The target is the toxin Doc from Clostridiaceae, possibly a single domain of it.

Target sequence: MKYISLEYIIKLHDKMIGITGGSKGIRDIELLKSSIENSRATFGGEDLYPTAESKCANICFNIIKNHAFVDCNKRTGIYVMLMLLEYNNIKLTRCAILA

Starting minibinder sequence: MSAAEEFLSKLMSFAAENMTPEQAERLKELGESRMEEERERFLKSKLGDDFPEFESDEEREEFLEMLRFVVYLRAAVEVAGEESIEPFAELFAQ

All structures and binding effects described here are computed predictions, not measurements.

## Variant 1

When Leu67Thr + Ala89Tyr is introduced into the starting binder, the predicted complex is weaker. In helix 3, binder Leu67 packs against target Glu53, Ser54 and Ala57, whereas the shorter threonine only grazes the last two. In helix 4, Tyr89 gains a backbone hydrogen bond to target Tyr79 and contacts with target Leu82, Thr93 and Arg94. The lost packing may outweigh these gains, although neither mutation is tested alone. The starting design is retained.

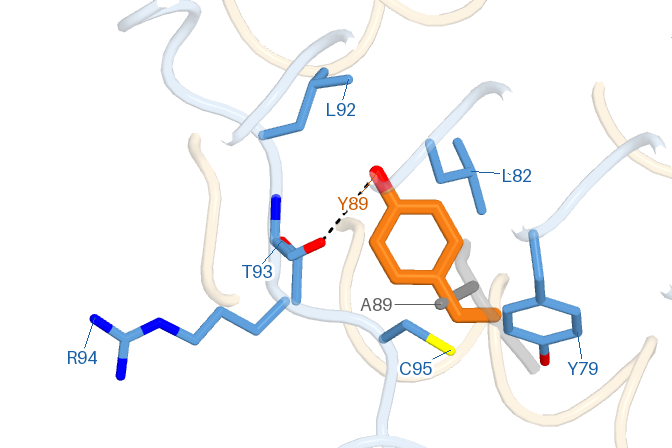
Ala89Tyr near target Tyr79, Leu82, Thr93 and Arg94, with the old side chain gray, the new one orange and target residues blue. The close-ups each come from a single predicted structure, whose polar contacts are dashed; some don't hold up in repeat predictions, and the text doesn't count them.

## Variant 2

The predicted effect of Ala3Tyr + Glu59Asp + Phe69Tyr + Ile85Glu is unfavorable for binding. The binder shifts, and Tyr3 in helix 1 trades target Ile64 for Ile78. Nearby, binder Glu6 loses its salt bridge to target Lys74, and binder Phe7 leaves target Ile64 and Lys74. Tyr69 keeps target Met81 but loses Ile78, while Glu85 gives up target Arg94. New contacts, including a salt bridge from Asp59 to target Lys65, apparently fail to compensate.

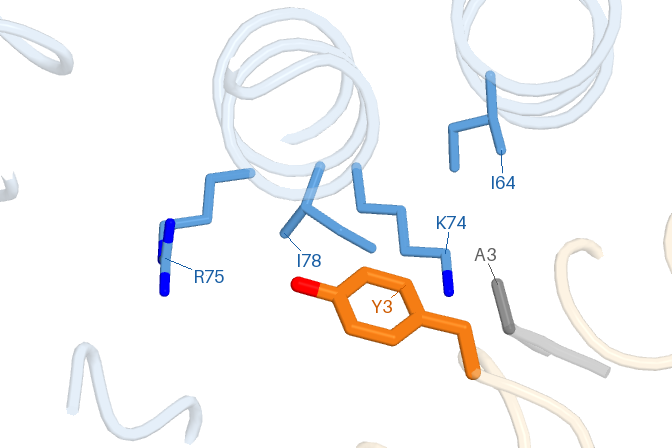
Ala3Tyr beside target Ile64, Lys74, Arg75 and Ile78.

## Variant 3

Introducing Glu59Met + Leu67Glu into the binder greatly lowers its predicted affinity. The variant cannot be placed reliably on the target, so any explanation rests on the old contacts. Glu59 lies against target Phe61 and Lys65, and methionine removes its charge. Glutamate at position 67 would put a carboxylate beside target Glu53 and Ala57, plausibly combining charge repulsion with a loss of nonpolar packing.

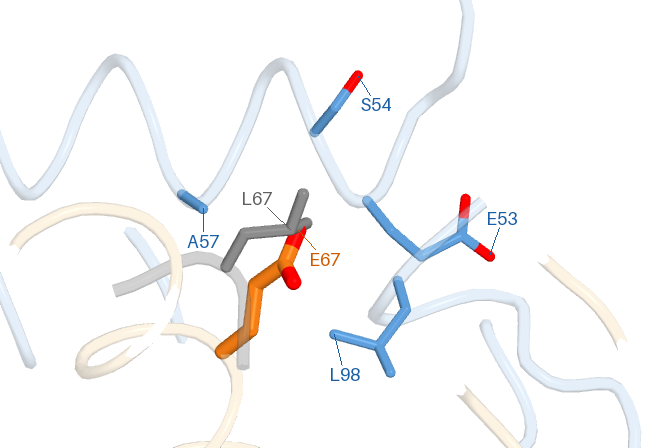
Leu67Glu with target Glu53, Ser54 and Ala57.

## Variant 4

On this prediction, Phe63Gln + Glu86Asp would leave binding about the same. In helix 3, Phe63 sits among target Tyr49, Ala57, Asn58 and Phe61. Glutamine stays against both aromatic rings and hydrogen-bonds to target Tyr49 and Asn58, suggesting that this site accepts polar groups. In helix 4, Asp86 touches target Ala96 in place of Arg94 and Ile97, losing the salt bridge to the arginine. Neither mutation is kept.

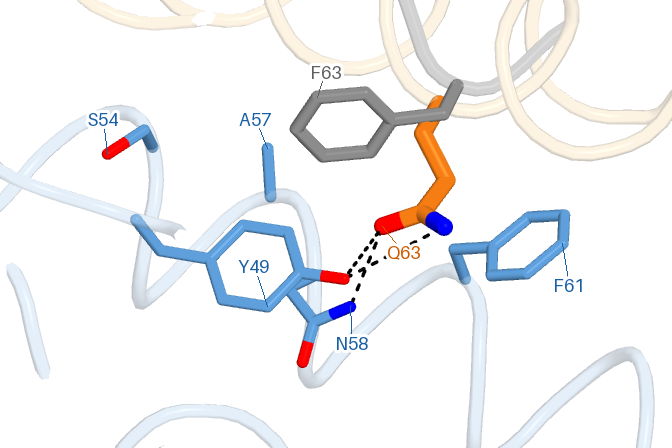
Phe63Gln among target Tyr49, Ala57, Asn58 and Phe61.

## Variant 5

When Leu47Phe + Phe69His is introduced, the modelled complex is much weaker, and its arrangement is uncertain. In the starting binder, loop residue Leu47 touches target Phe43, and Phe69 in helix 3 covers target Ile78 and Met81. A smaller, more polar histidine probably suits that nonpolar patch poorly, though the bulkier loop residue may also contribute.

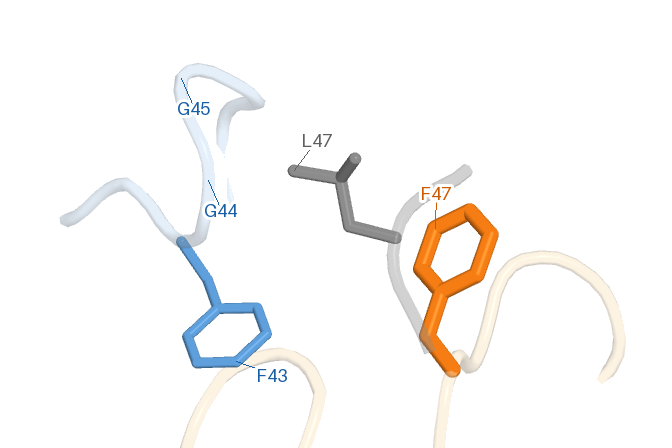
Leu47Phe near target Phe43, with the variant superposed on the earlier design's pose.

## Variant 6

The computed effect of Glu6Ser + Asp50Pro + Leu73Pro + Glu86Met is strongly unfavorable for binding, and no dependable binding mode emerges. Binder Glu6 and Glu86 originally form salt bridges with target Lys74 and Arg94, respectively, while loop residue Asp50 has no persistent partner. Leu73 rests on target Leu92 from within helix 3. Proline, which lacks the amide hydrogen needed for helical hydrogen bonding, could distort this central helix.

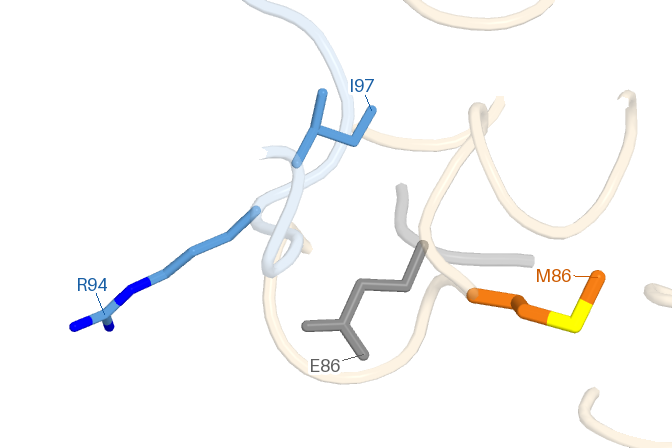
Glu86Met beside target Arg94 and Ile97.

## Variant 7

Introducing Ala3Leu + Leu47Tyr + Phe69Tyr + Glu82Gln sharply lowers the binder's expected affinity. Tyr47 adds a contact with target Leu48, and Gln82 hydrogen-bonds to the backbone of target Lys91. However, Leu3 loses target Ile64, and Tyr69 loses target Ile78. As in variant 2, binder Glu6 and Phe7 lose their hold on target Lys74. Both variants enlarge position 3 and add a hydroxyl at position 69, so either change could be unsettling helix 1.

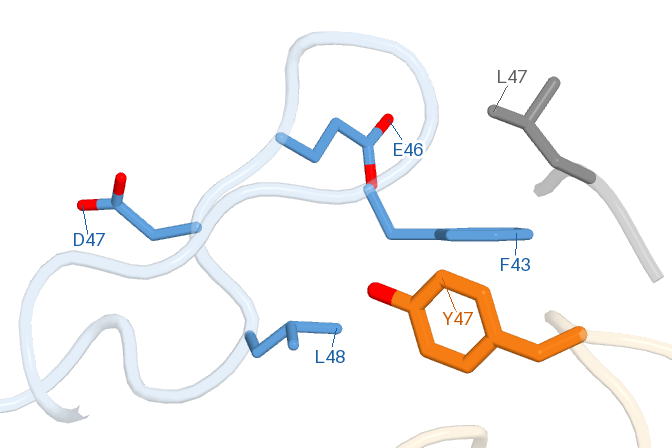
Leu47Tyr near target Phe43 and Leu48, with the old binder superposed on the new pose.

## Variant 8

On this prediction, Phe63Leu + Glu82Asp + Glu86Asp + Phe92Asp would make binding far weaker. The new contacts cannot be assigned with confidence. Glu86Asp is tolerated in variant 4, and binder Glu82 only brushes target Lys91. Likelier causes are the charge replacing Phe92 against target Ile78, or the reduced side chain at position 63 between target Tyr49 and Phe61.

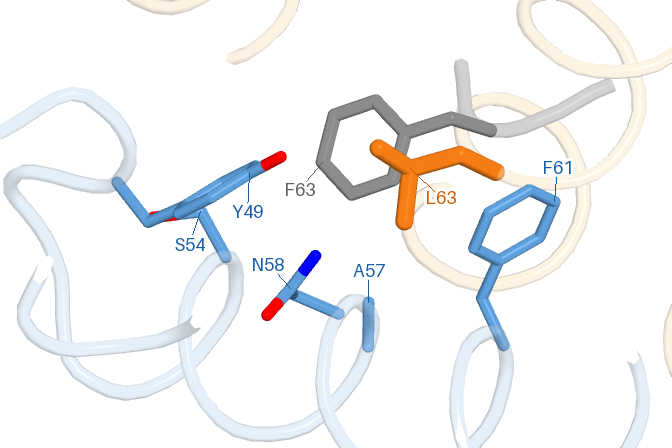
Phe63Leu among target Tyr49, Ala57, Asn58 and Phe61.

## Variant 9

When Phe7Asp + Glu62Trp + Val70Trp + Glu86Ile is introduced, the predicted complex is far weaker and has no well-defined geometry. Binder Val70 is enclosed by target Glu53, Ala57, Met81 and Leu85, which probably leave too little room for tryptophan. Aspartate also removes the Phe7 ring that spans target Ile64, Lys74 and Ile78. These changes cannot be separated from those at position 62, on the edge of target Phe61, and position 86, beside target Arg94.

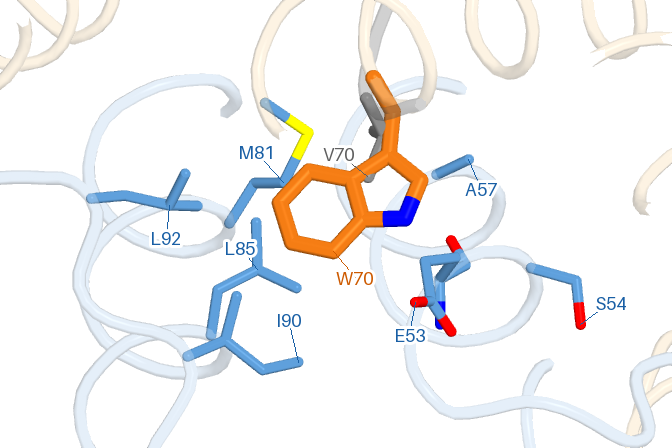
Val70Trp among target Glu53, Ala57, Met81 and Leu85, with the variant superposed on the earlier design's pose.

## Variant 10

The modelled effect of Ala3Trp + Glu59Tyr is strongly unfavorable for binding. Tyr59 still touches target Phe61 and Lys65 but offers the lysine no opposite charge. Trp3 keeps target Ile64 and exchanges Lys74 for Phe61 and Lys65. Binder Glu62 gains a salt bridge to target Lys65, while binder Glu6 loses its own to target Lys74. That loss accompanies every larger residue tried at position 3, suggesting that alanine lets helix 1 sit close to the target.

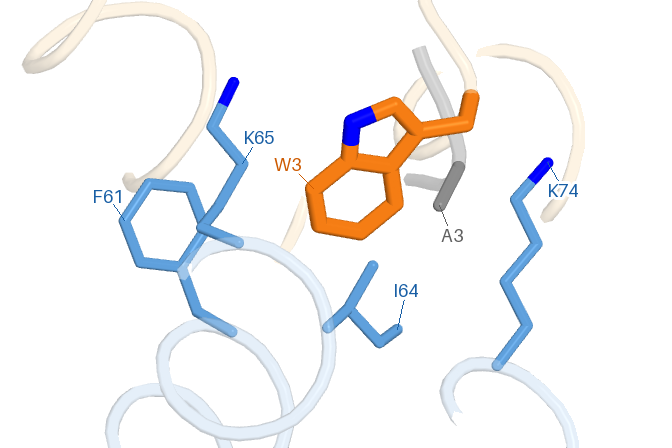
Ala3Trp with target Phe61, Ile64, Lys65 and Lys74.

## Variant 11

Introducing Phe63Tyr + Phe92Leu into the binder raises its predicted affinity. Tyr63 preserves the ring's contacts with target Tyr49, Ala57, Asn58 and Phe61 and adds a hydrogen bond to the backbone of target Ser54. Leu92 maintains nonpolar contact with target Ile78, although binder Phe42 slips off target Tyr49. A hydrogen bond gained with the ring still in place is a plausible source of the benefit, but the mutations are not separated. This variant becomes the best design so far.

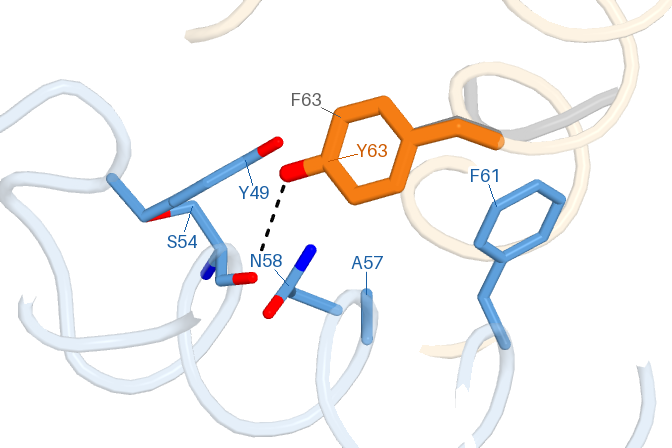
Phe63Tyr with target Tyr49, Ser54, Ala57, Asn58 and Phe61.

## Variant 12

On this prediction, adding Phe42Leu + Glu86Ala would make binding stronger. Leu42 restores the contact between helix 2 and target Tyr49. Close by, binder Ser45 hydrogen-bonds to the backbone of target Asp47, and binder Lys46 meets target Leu48, so leucine may help the helix settle against this loop. Ala86 gives up the salt bridge to target Arg94, which therefore seems dispensable. Both mutations join the best design so far.

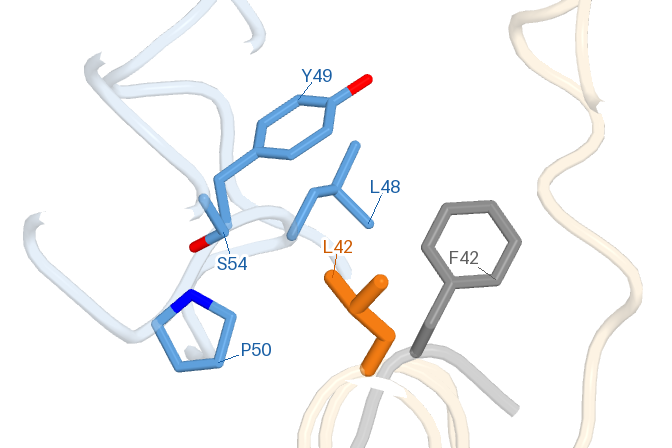
Phe42Leu beside target Leu48, Tyr49 and Pro50.

## Variant 13

When Met19Phe + Glu38Gln is introduced, the predicted complex is about as tight as that of the best design so far. Loop position 19 makes no lasting target contact with either side chain. In helix 2, Gln38 keeps the hydrogen bond to target Thr51 and removes a negative charge near target Glu53. Any relief may be offset elsewhere, since binder Ser45 loses a hydrogen bond to the backbone of target Leu48. Neither mutation is kept.

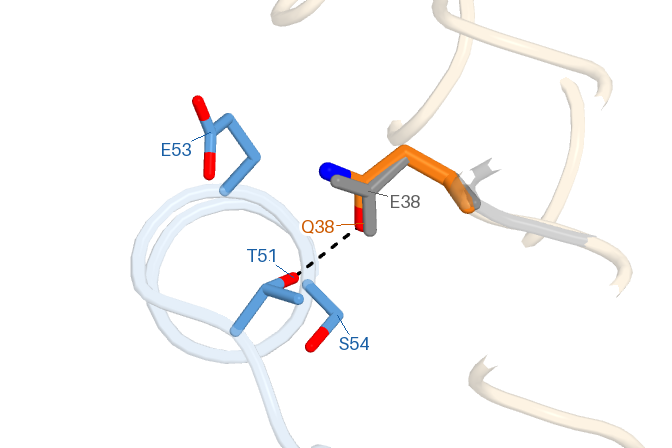
Glu38Gln near target Thr51, Glu53 and Ser54.

## Variant 14

The predicted effect of Asp49Tyr + Phe54Ser + Glu62Trp + Ala93Tyr is strongly unfavorable for binding. Trp62 reaches target Phe61, Ile64 and Lys65, and Tyr93 adds target Met16, Arg75 and Ile97, while binder position 49 stays disengaged. However, target Phe61 loses contact with binder position 54, now serine, and with binder Met66. Disturbed packing around that ring may cost more than the new contacts provide, but the contacts do not clearly explain so large a drop.

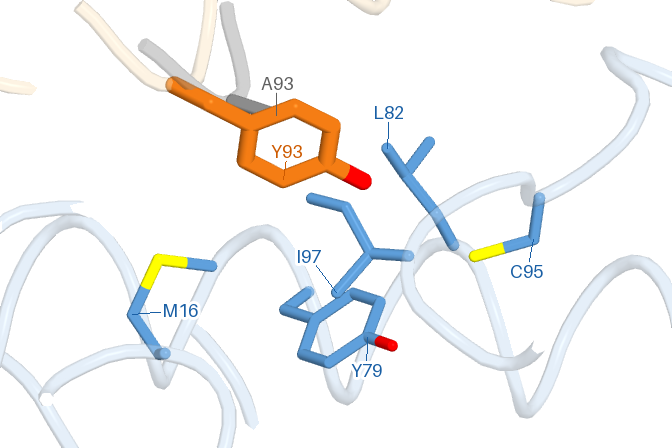
Ala93Tyr near target Met16, Tyr79 and Ile97.

## Variant 15

Introducing Pro87Arg + Ala89Leu + Glu90Arg + Ala93Leu into helix 4 raises the binder's computed affinity. Leu89 packs against target Leu82, which alanine hardly reaches. Leu93 exchanges target Tyr79 for Arg75, Ile78 and Ile97, with a backbone hydrogen bond to that arginine. Arg90 keeps the contact with target Ala96, and Arg87 has no stable partner. The leucines probably fill nonpolar space, and removing proline may steady the helix, though no contribution is isolated. All four mutations are carried forward.

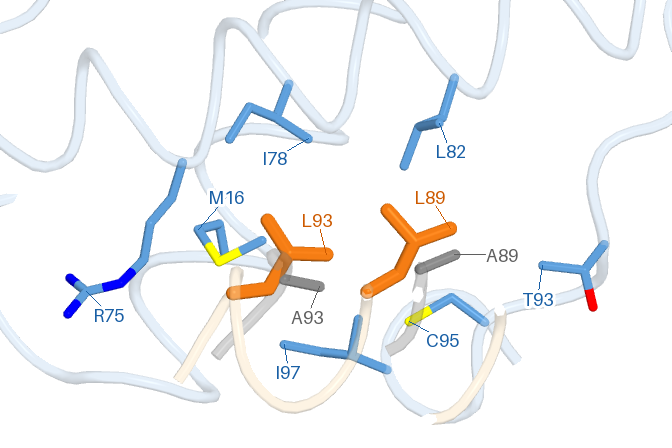
Ala93Leu and Ala89Leu with target Arg75, Ile78, Leu82 and Ile97.

## Variant 16

On this prediction, Arg41Ala + Phe51Tyr would make essentially no difference to binding. Position 41 in helix 2 only skims target Pro50 and Thr51 with either residue. In the following loop, Tyr51 loses the contacts that phenylalanine makes with target Phe43 and Leu48, suggesting that they contribute little. The best design so far is unchanged.

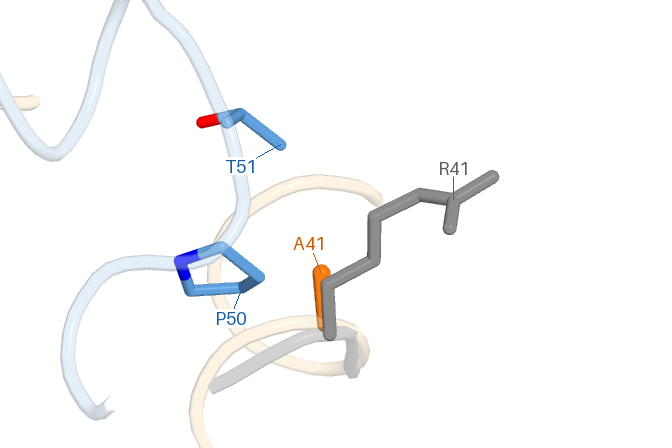
Arg41Ala beside target Pro50 and Thr51.

## Variant 17

When Glu82Tyr + Ala86Glu + Arg90Glu + Leu93Ala is introduced, the modelled complex is about as tight as before. Tyr82 lies along target residues Lys91 to Arg94, and Glu86 regains its salt bridge to target Arg94 and hydrogen-bonds to that residue's backbone. Conversely, Glu90 leaves target Ala96, and Ala93 loses the packing against target Arg75, Ile78 and Ile97, keeping only the backbone hydrogen bond. Gains and losses along helix 4 may cancel, and the mutations are not kept.

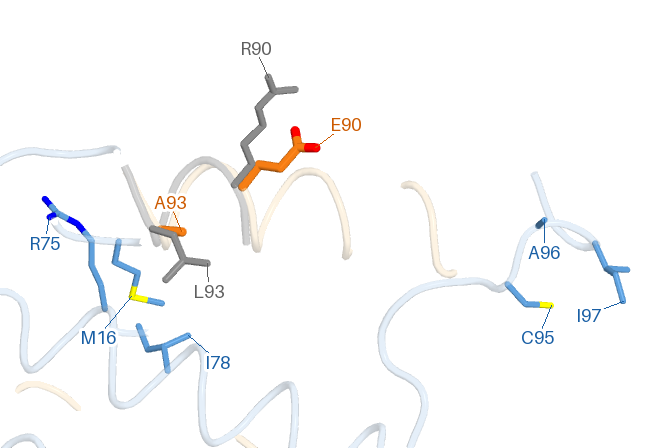
Leu93Ala and Arg90Glu with target Arg75, Ile78, Ala96 and Ile97.

## Variant 18

The expected effect of Glu62Gly + Leu73Tyr is unfavorable for binding. Tyr73 abandons target Leu92 for Leu82 and hydrogen-bonds to target Glu86. Binder Arg74 and Val77 also lose target Leu92, so the larger ring may displace this end of helix 3. Position 62 remains at the margin of target Phe61, but glycine could destabilize the same helix.

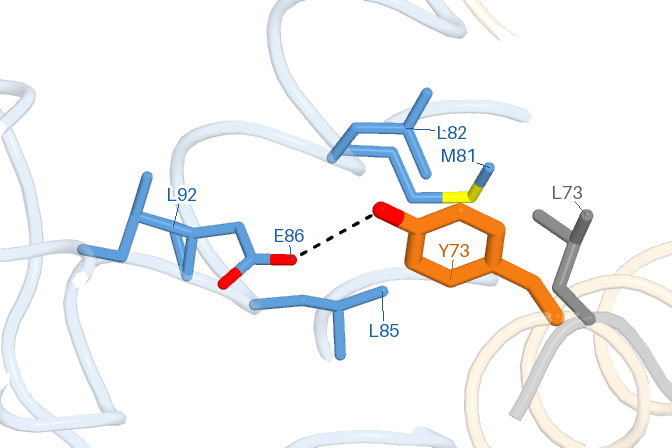
Leu73Tyr among target Leu82, Glu86 and Leu92.

## Variant 19

Introducing Arg41Ser + Leu92Ile into the binder roughly preserves its predicted affinity. Ser41, like arginine, makes only slight contact with target Pro50 and Thr51. Ile92 loses leucine's packing against target Ile78 and just reaches target Arg75. The loss may be tolerated because binder Phe7 and Leu93 also cover that isoleucine. Neither mutation is kept.

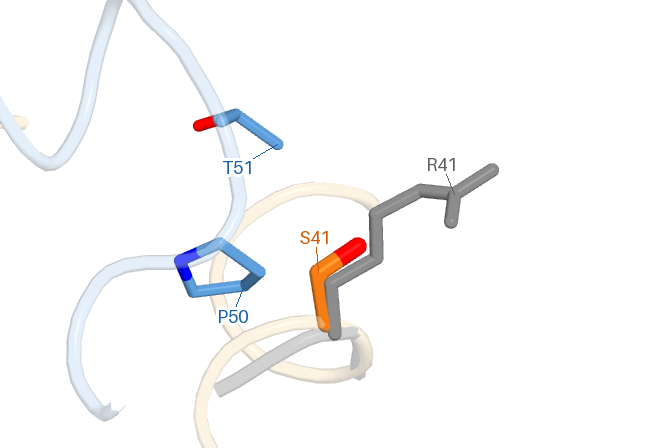
Arg41Ser beside target Pro50 and Thr51.

## Final design and target preferences

The best design overall is variant 15, which carries Phe42Leu + Phe63Tyr + Glu86Ala + Pro87Arg + Ala89Leu + Glu90Arg + Phe92Leu + Ala93Leu. It is predicted to bind far better than the starting design, and its interface is modelled with confidence.

Final sequence: MSAAEEFLSKLMSFAAENMTPEQAERLKELGESRMEEERERLLKSKLGDDFPEFESDEEREEYLEMLRFVVYLRAAVEVAGEESIARFLRLLLQ

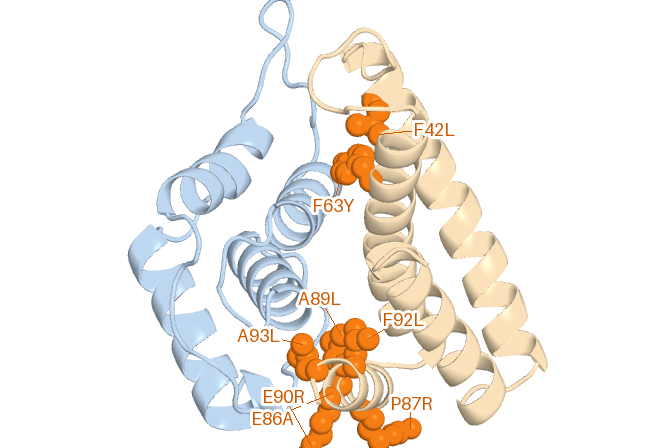
The final complex, with the target pale blue, the binder pale orange and side chains that differ from the start as orange spheres.

The predictions favor a largely nonpolar interface centered on binder helix 3, although preferences at single positions are inferred from combined mutations. Binder Met66, Leu67, Phe69 and Val70 cover the surface around target Ala57 and Met81, while binder Leu73 and Val77 meet target Leu92. Tyrosine suits position 63, where it packs between target Tyr49 and Phe61 and hydrogen-bonds to the target backbone. Binder Arg74 complements the charge of target Glu53.

On the flanks, the favored helix 1 has a small residue at position 3, an aromatic at position 7 and Glu6 paired with target Lys74. Leucine suits position 42 against target Tyr49, and Phe54 is worth retaining against target Phe61. In helix 4, aliphatic residues at positions 89, 92 and 93 match target Ile78, Leu82 and Ile97. Binder positions 41 and 86 appear permissive.

The predictions argue against bulky residues at binder positions 3, 62, 70 and 73, more polar or charged replacements at positions 7, 67, 69 and 92, and proline or glycine within helix 3. Added contacts are favored mainly when they leave the central packing intact.